Client: The target is head completion nuclease.

Target sequence: METMGKPMKGVYKPSNPKKYIGNSNQIVYRSGWERRFMIYLDSRETVQRWGSEEIAIKYWNPMKKKVARYFPDFYVEYVKKGGGIKKCLIEIKPHRECSPPKYTKRTKNVMIAESLYAQNTAKWRAAEEFCEDNGLEFRILTEKDLFKNG

Starting nanobody, numbered sequentially: DVQLVESGGGLVQPGGSLRLSCAASGFTIRGYFMGWFRQAPGKEREFIGAIIGSSGETYYAVSEKGRFTISRDNSKNTLYLQMNSLRPEDTAVYYCAADPQVTLKGQRGDNDYWGQGTLVTVSS

A model of the two together, with the target as the first chain:
Amino acid sequence: METMGKPMKGVYKPSNPKKYIGNSNQIVYRSGWERRFMIYLDSRETVQRWGSEEIAIKYWNPMKKKVARYFPDFYVEYVKKGGGIKKCLIEIKPHRECSPPKYTKRTKNVMIAESLYAQNTAKWRAAEEFCEDNGLEFRILTEKDLFKNG
Amino acid sequence: DVQLVESGGGLVQPGGSLRLSCAASGFTIRGYFMGWFRQAPGKEREFIGAIIGSSGETYYAVSEKGRFTISRDNSKNTLYLQMNSLRPEDTAVYYCAADPQVTLKGQRGDNDYWGQGTLVTVSS
């Protein structure tokens, strides 16, 4: 399993730029997990179109007490079994960050993790609402999804 | 033609209440960010609170302290601000603002549309 502890930033150059929604010369990844998923989207035959950070969703940031913008990591259109097109918004996140932090003492690090979880939950709820209203699916993918059958 | 029209402002005594309305035309307010702002003389415009998205959840600036309630009526395409326990410090021009909750990368303009404002004066 690749670690997400190291920042990894660069420009992804797709083999199939016609699949990309937006400027295929300016596809920025910020982690190895993002780059790995871009390679998957680019290469998969069932994936028709995809974009990276192309949509902004307004949400209430409960930690900053203000309206903020959330850019889901990916938008994907793919052919499902049976021939229809499915549209998804996708967030990539470590599995441990998808649940409230567990603790026996409430340390400064725990309070930071609770704050990040509250902010992430607010973003994800706004994305789920948008997807429900527009016939999309919202999915959170973790290392368990990205490295499955590795 | 997008338009926001505020109404309901006026003179009220301290401790009183007012309900402001913001009638929208040219778009459906469901699925939009809809917010209330105010600007007192000589001060910068201040965020009061908002309704975000189709669910109609409301959010308030911390300074509001529970005296104001935002609601909307989708059938009338109208946003409301109920203000209770009014104080002289609440004297301001009150504005409603709107923009789509979801935008494409590179689009500009938080709060793309603004009403003309309605004056609220709290004075004995």
């Amino acid at each position: 399993m690749e670690t997400m502890g190291k920042p990894m930033k660069g420009v992804y150059k797709p083999s199939n730029p016609k699949k990309y929604i937006g400027n295929s010369n300016q596809i920025v990844y910020r982690s190895g997990w993002e780059r790995r998923f871009m390679i998957y989207l680019d290469s998969r035959e069932t994936v028709q179109r995809w974009g990276s950070e192309e949509i902004a969703i307004k949400y209430w940031n409960p930690m900053k007490k203000k309206v903020a913008r959330y850019f889901p990591d990916f938008y994907v259109e793919y052919v499902k079994k049976g021939g229809g097109i499915k549209k998804c918004l996708i967030e990539i996140k470590p599995h441990r960050e998808c649940s409230p932090p567990k603790y026996t003492k409430r340390t400064k690090n725990v309070m930071i993790a609770e704050s990040l979880y509250a902010q992430n939950t607010a973003k994800w709820r706004a994305a789920e609402e948008f997807c429900e209203d527009n016939g999309l699916e919202f999915r959170i993918l973790t290392e368990k999804d990205l490295f499955k059958n590795g | 033609d997008v338009q926001l029209v505020e109404s309901g402002g006026g003179l009220v005594q301290p401790g009183g209440s007012l309900r402001l309305s913001c009638a929208a035309s040219g778009f459906t307010i469901r699925g939009y960010f809809m917010g209330w702002f105010r600007q007192a003389p000589g001060k910068e415009r201040e965020f009061i609170g908002a309704i975000i998205g189709s669910s109609g959840e409301t959010y308030y600036a911390v300074s509001e302290k529970g005296r104001f309630t935002i609601s909307r009526d989708n059938s009338k395409n109208t946003l409301y601000l109920q203000m209770n326990s009014l104080r002289p410090e609440d004297t301001a021009v009150y504005y409603c603002a709107a923009d789509p909750q979801v935008t494409l990368k590179g689009q500009r303009g938080d709060n793309d549309y603004w009403g003309q404002g309605t004056l609220v004066t709290v004075s004995s």

Consultant: All structures and outcomes here are computed, so each verdict reflects a predicted interface score and no measured affinity.

Client: What does Asp110→Thr in the binder's CDR3 do?

Consultant: It is predicted to be damaging. Asp110 forms a salt bridge with target Lys58, which neutral threonine cannot do. The mutant has no reliable modelled position on the target, so the lost charge pair is only the likely cause.

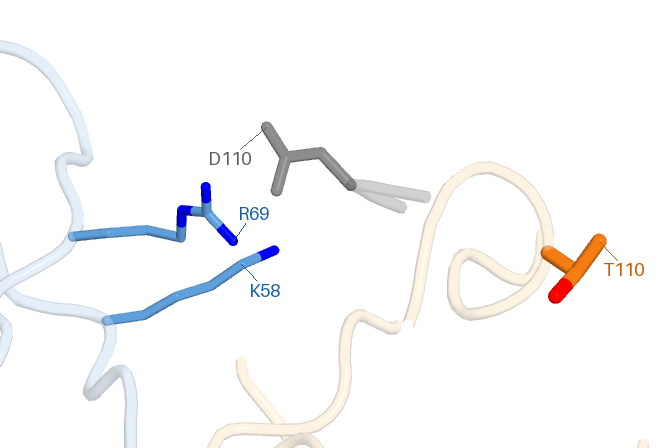
Asp110→Thr is overlaid on the parent's pose near target Lys58 and Arg69, with the old side chain gray, the new one orange and target residues blue. Throughout, dashed lines are the polar contacts of just the one model drawn; only those that persist from model to model count as bonds in the text.

Client: And Gln101→Trp, in the same loop?

Consultant: Predicted affinity falls. Gln101 lies against target Ile57 and Lys58, hydrogen-bonding to the Lys58 backbone through both its main chain and its side chain. The mutant's placement is uncertain, but a bulky indole may fit this spot poorly.

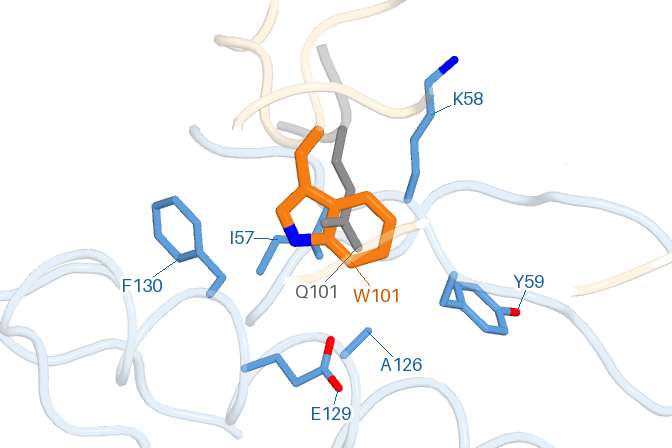
Gln101→Trp is shown with target Ile57, Lys58 and Phe130.

Client: What about reversing a CDR3 charge with Asp99→Lys?

Consultant: That design is inferior by the score. Asp99 rests against target Lys58 and forms a salt bridge with it. No dependable pose emerges with lysine, which presumably turns attraction into repulsion.

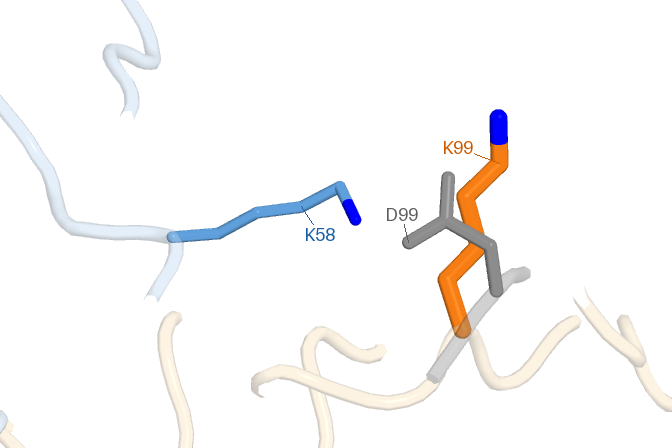
Asp99→Lys appears beside target Lys58.

Client: And the opposite reversal, Lys105→Glu, further along CDR3?

Consultant: Predicted affinity drops. Lys105 pairs its backbone with that of target Glu54 and leans on that residue. The new contacts are unresolved, though an acid next to Glu54 would plausibly be repelled.

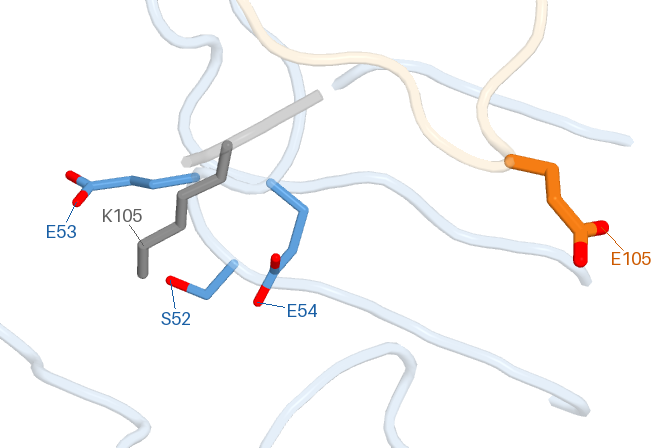
Lys105→Glu is overlaid on the parent's pose near target Ser52, Glu53 and Glu54.

Client: How does Ser55→Gly in CDR2 fare?

Consultant: It is predicted to be tolerated, with no real gain, so the parent sequence stays. Serine hydrogen-bonds to Glu129 on a target helix through both backbone and side chain, whereas glycine only grazes it. Those bonds apparently contribute little overall.

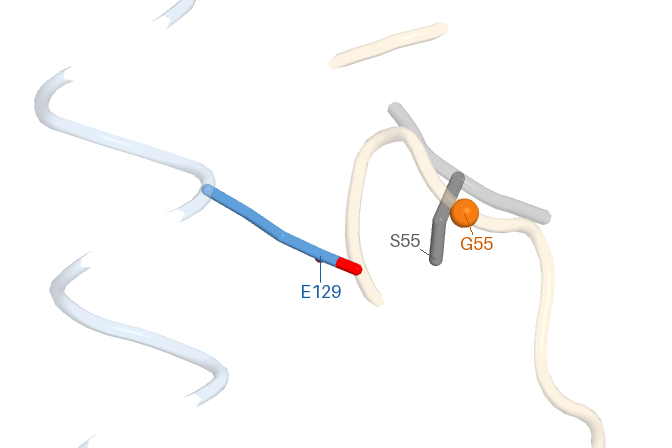
Ser55→Gly is drawn with target Glu129.

Client: What happens with Tyr59→Phe, also in CDR2?

Consultant: The design is inferior by the score. Tyr59 sits against target Trp60, and although phenylalanine keeps the ring, the complex can no longer be modelled with confidence. This suggests the hydroxyl matters, which the Trp60 contact alone does not explain.

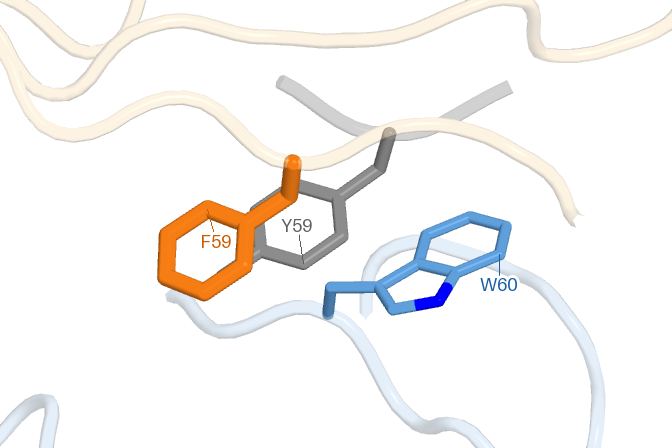
Tyr59→Phe is shown next to target Trp60.

Client: And Ser54→Asp in that loop?

Consultant: It is predicted to be damaging. Ser54 hydrogen-bonds to target Glu129 and Asp133. The mutant's pose is unsettled, but a carboxylate is probably unwelcome among acids that accept hydrogen bonds from a hydroxyl.

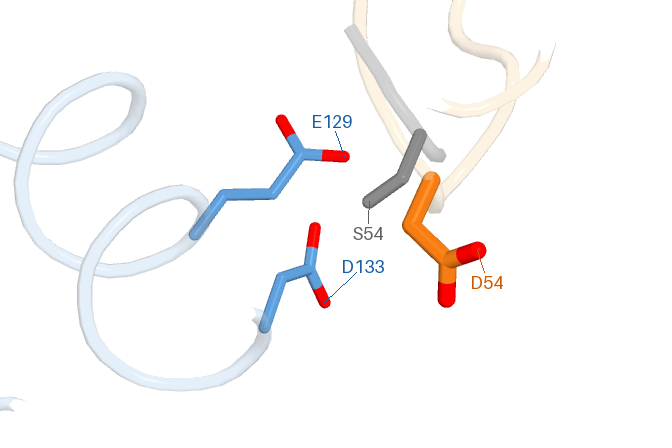
Ser54→Asp appears with target Glu129 and Asp133.

Client: Back in CDR3, what does Lys105→His give?

Consultant: Predicted affinity falls. Lysine's contacts with target Glu54 give way to an uncertain pose. Histidine is shorter and mostly neutral, so together with the glutamate result, this suggests a preference for a long, positive side chain.

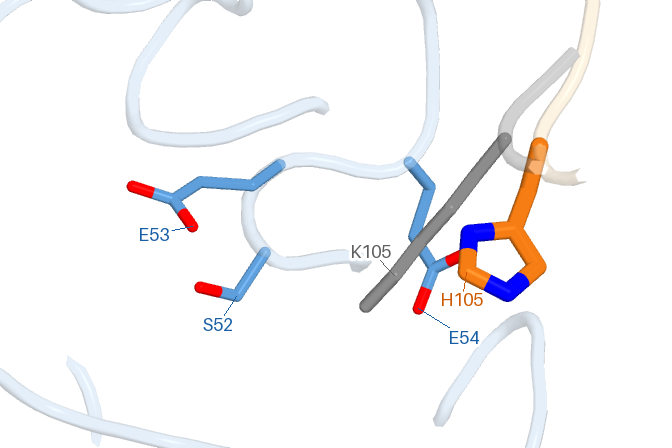
Lys105→His is drawn near target Ser52, Glu53 and Glu54.

Client: What about Ser55→Arg in CDR2?

Consultant: Predicted affinity rises, and this becomes the parent sequence. Arginine gives up serine's side-chain hydrogen bond but keeps the backbone bond to target Glu129 and lies against that residue, as binder Ser54 now does too. Added packing on a largely acidic helix face seems to outweigh the nearby positive charge of target Arg125.

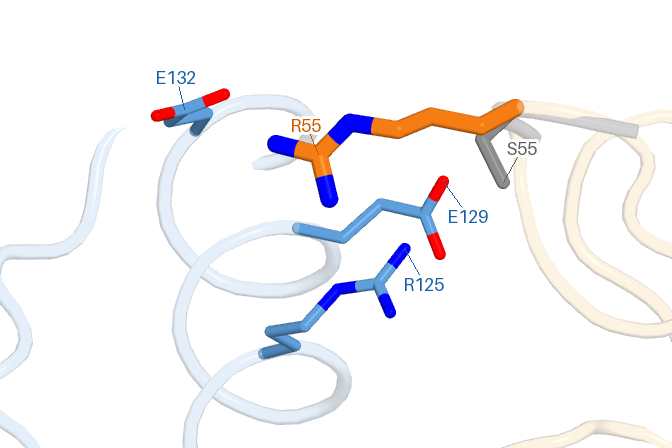
Ser55→Arg is shown with target Arg125, Glu129 and Glu132.

Client: How does Glu57→Asp + Tyr59→Arg, both in CDR2, compare with that parent?

Consultant: It is far inferior by the score. In the parent, Glu57 forms a salt bridge with target Arg125 and Tyr59 meets target Trp60, while the mutant cannot be placed reliably. Shortening the acid and removing the ring could each hurt, and this design cannot separate them.

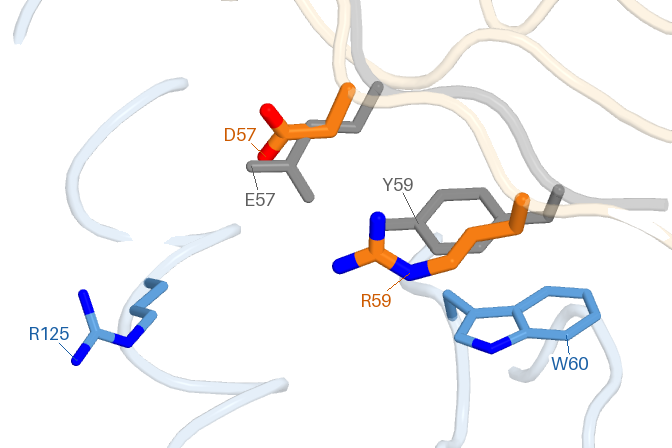
Glu57→Asp + Tyr59→Arg appears with target Trp60 and Arg125.

Client: And Lys105→Arg in CDR3?

Consultant: Predicted affinity is essentially unchanged, so the parent keeps lysine. Arginine preserves the backbone bond and packing with target Glu54 and adds a salt bridge to it. That fits a preference for long, positive residues, and shows that an extra modelled contact need not bring a gain.

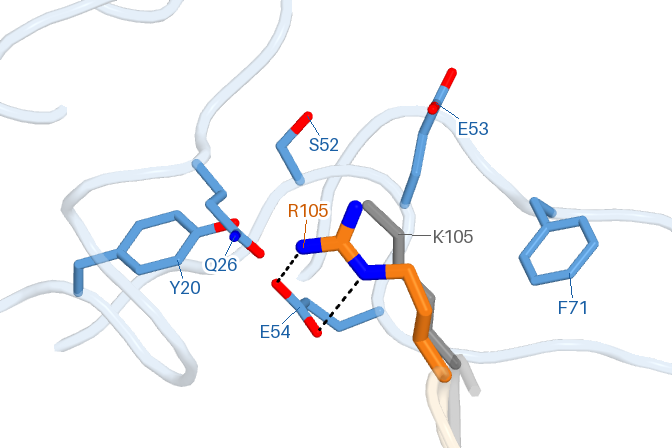
Lys105→Arg is drawn among target residues including Tyr20, Glu54 and Phe71.

Client: What does Tyr59→Asp do in CDR2?

Consultant: Predicted affinity falls sharply. The ring that meets target Trp60 is gone, and no trustworthy pose remains. A small, charged residue is probably a poor partner for an indole, and the loss is larger than phenylalanine causes in the earlier parent.

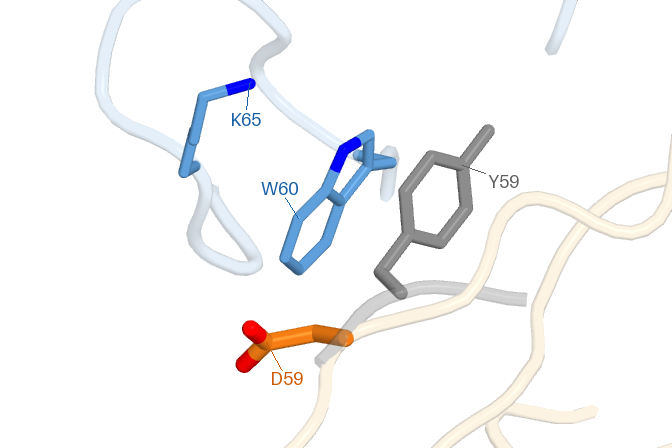
Tyr59→Asp is shown with target Trp60 and Lys65.

Client: What about Gly53→Glu + Gly109→Leu, in CDR2 and CDR3 respectively?

Consultant: The pair is predicted to be severely damaging. Gly53 just brushes target Glu129, Gly109 has no consistent partner, and the mutant's placement is unclear. Glutamate may be repelled by the helix acids, or either loop may need glycine's flexibility, so neither mutation can be singled out.

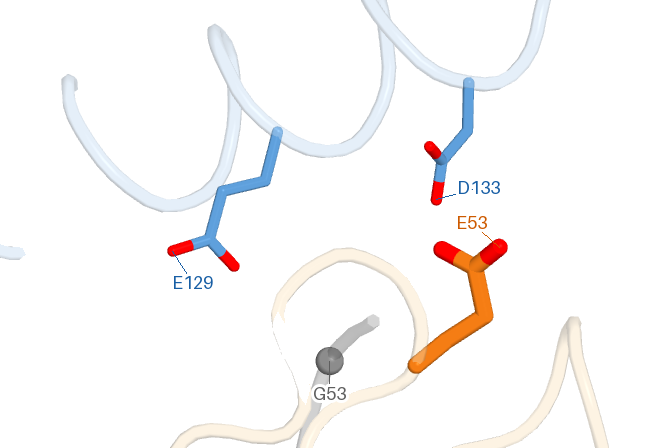
Gly53→Glu appears near target Glu129 and Asp133.

Client: How does Glu57→Arg in CDR2 turn out?

Consultant: It is superior by the score and joins the parent sequence. Glutamate's salt bridge to target Arg125 is replaced by one from arginine to target Glu129, and the new side chain lies along both residues despite sharing Arg125's charge. Binder Arg55 gains a salt bridge to target Asp133, while binder Ser54 loses its hold on Glu129. Engaging the helix's acids appears to be worth more than pairing with its arginine.

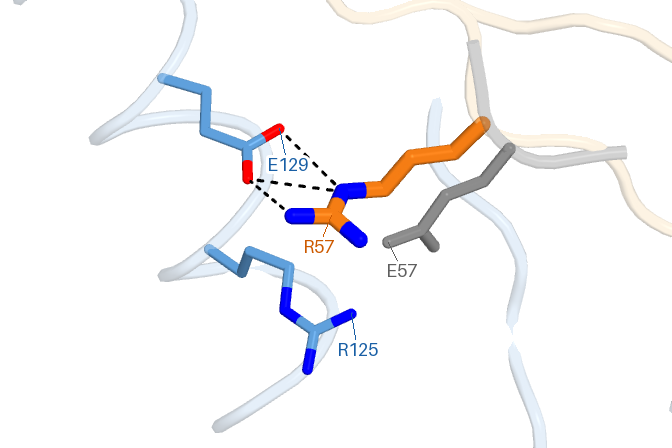
Glu57→Arg is drawn with target Arg125 and Glu129.

Client: And Arg30→Ile in CDR1 + Gln101→Leu in CDR3?

Consultant: Predicted affinity falls. Position 30 has no lasting target contact in either form. Leu101 keeps the backbone pairing and packing with target Lys58, but loses glutamine's side-chain hydrogen bond and its contact with target Ile57. That makes position 101 the likelier cause, though its effect is not isolated.

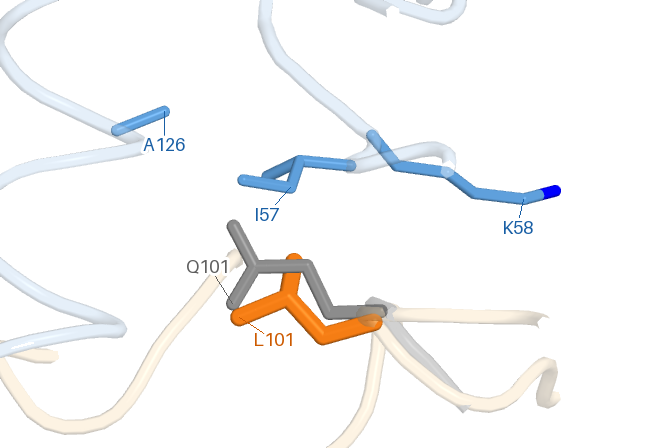
Gln101→Leu is shown with target Ile57, Lys58 and Ala126.

Client: What comes of Phe33→Val in CDR1 + Lys105→Arg in CDR3?

Consultant: The combination is predicted to be advantageous, and both mutations enter the parent sequence. Valine contacts target Lys58 and Val67 as phenylalanine does, and Arg105 adds its salt bridge to target Glu54. Elsewhere, binder Ile52 comes against target Trp60, and binder Gly109 loses a backbone hydrogen bond to Lys58. Since Lys105→Arg alone is neutral in an earlier parent, the smaller valine may let the interface settle differently, but the gain could depend on both.

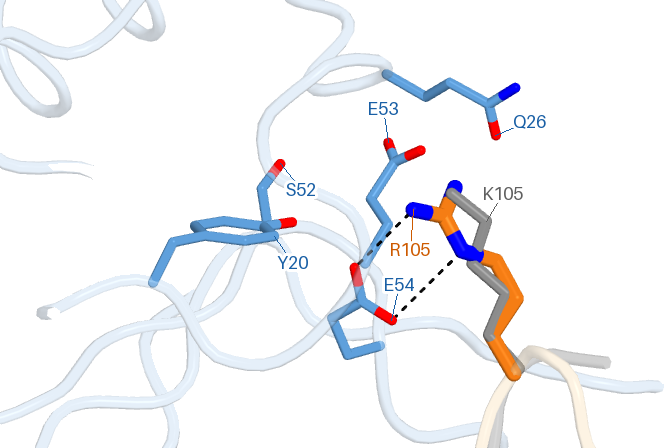
Lys105→Arg appears among target residues including Tyr20, Glu53 and Glu54.

Client: And Gln107→Glu in CDR3?

Consultant: It is level with the parent by the score and is not carried forward. Neither residue touches the target consistently, which probably explains why the added charge matters so little.

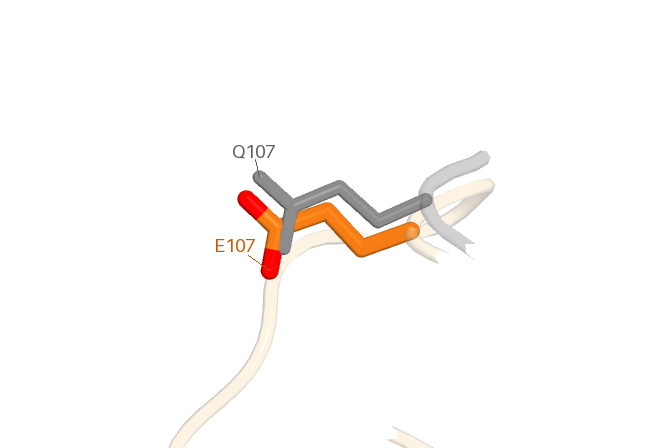
Gln107→Glu is shown with no target residue close enough to draw.

Client: Which design is best overall?

Consultant: The one carrying Phe33→Val + Ser55→Arg + Glu57→Arg + Lys105→Arg. It is far superior to the start by the score, and its interface is predicted with moderate confidence.

Its sequence is: DVQLVESGGGLVQPGGSLRLSCAASGFTIRGYVMGWFRQAPGKEREFIGAIIGSRGRTYYAVSEKGRFTISRDNSKNTLYLQMNSLRPEDTAVYYCAADPQVTLRGQRGDNDYWGQGTLVTVSS

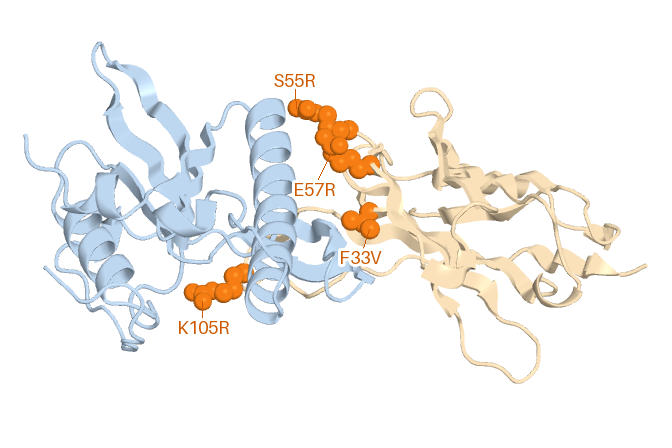
The final complex has the target in pale blue and the binder in pale orange, with side chains that differ from the start as orange spheres.

Client: So what does this target want from a binder?

Consultant: The predictions favor arginines at binder positions 55 and 57, facing the target's helical acids: in the final model, Arg55 pairs with Glu132 and Asp133, and Arg57 with Glu129. Nearby, they favor serine over aspartate at 54, and tyrosine at 59, which meets target Trp60 and in that model also hydrogen-bonds to target Arg125. Binder Phe47 and Ile52 add hydrophobic contact with Trp60, Val62 rests on target Lys65, and valine suffices at 33.

Along the target's strand, CDR3 pairs backbone to backbone through positions 101, 103 and 105, while Val102 lies against target Ile57 and Phe130. Here the predictions favor glutamine at 101 and a long, positive residue at 105. They also favor keeping Asp99 and Asp110, although their initial salt bridges to target Lys58 are not seen in the final model.

They argue against acids at binder positions 54, 59 and 105, histidine at 105, lysine at 99, tryptophan at 101, removing the Tyr59 hydroxyl, and putting glutamate and leucine together in place of Gly53 and Gly109.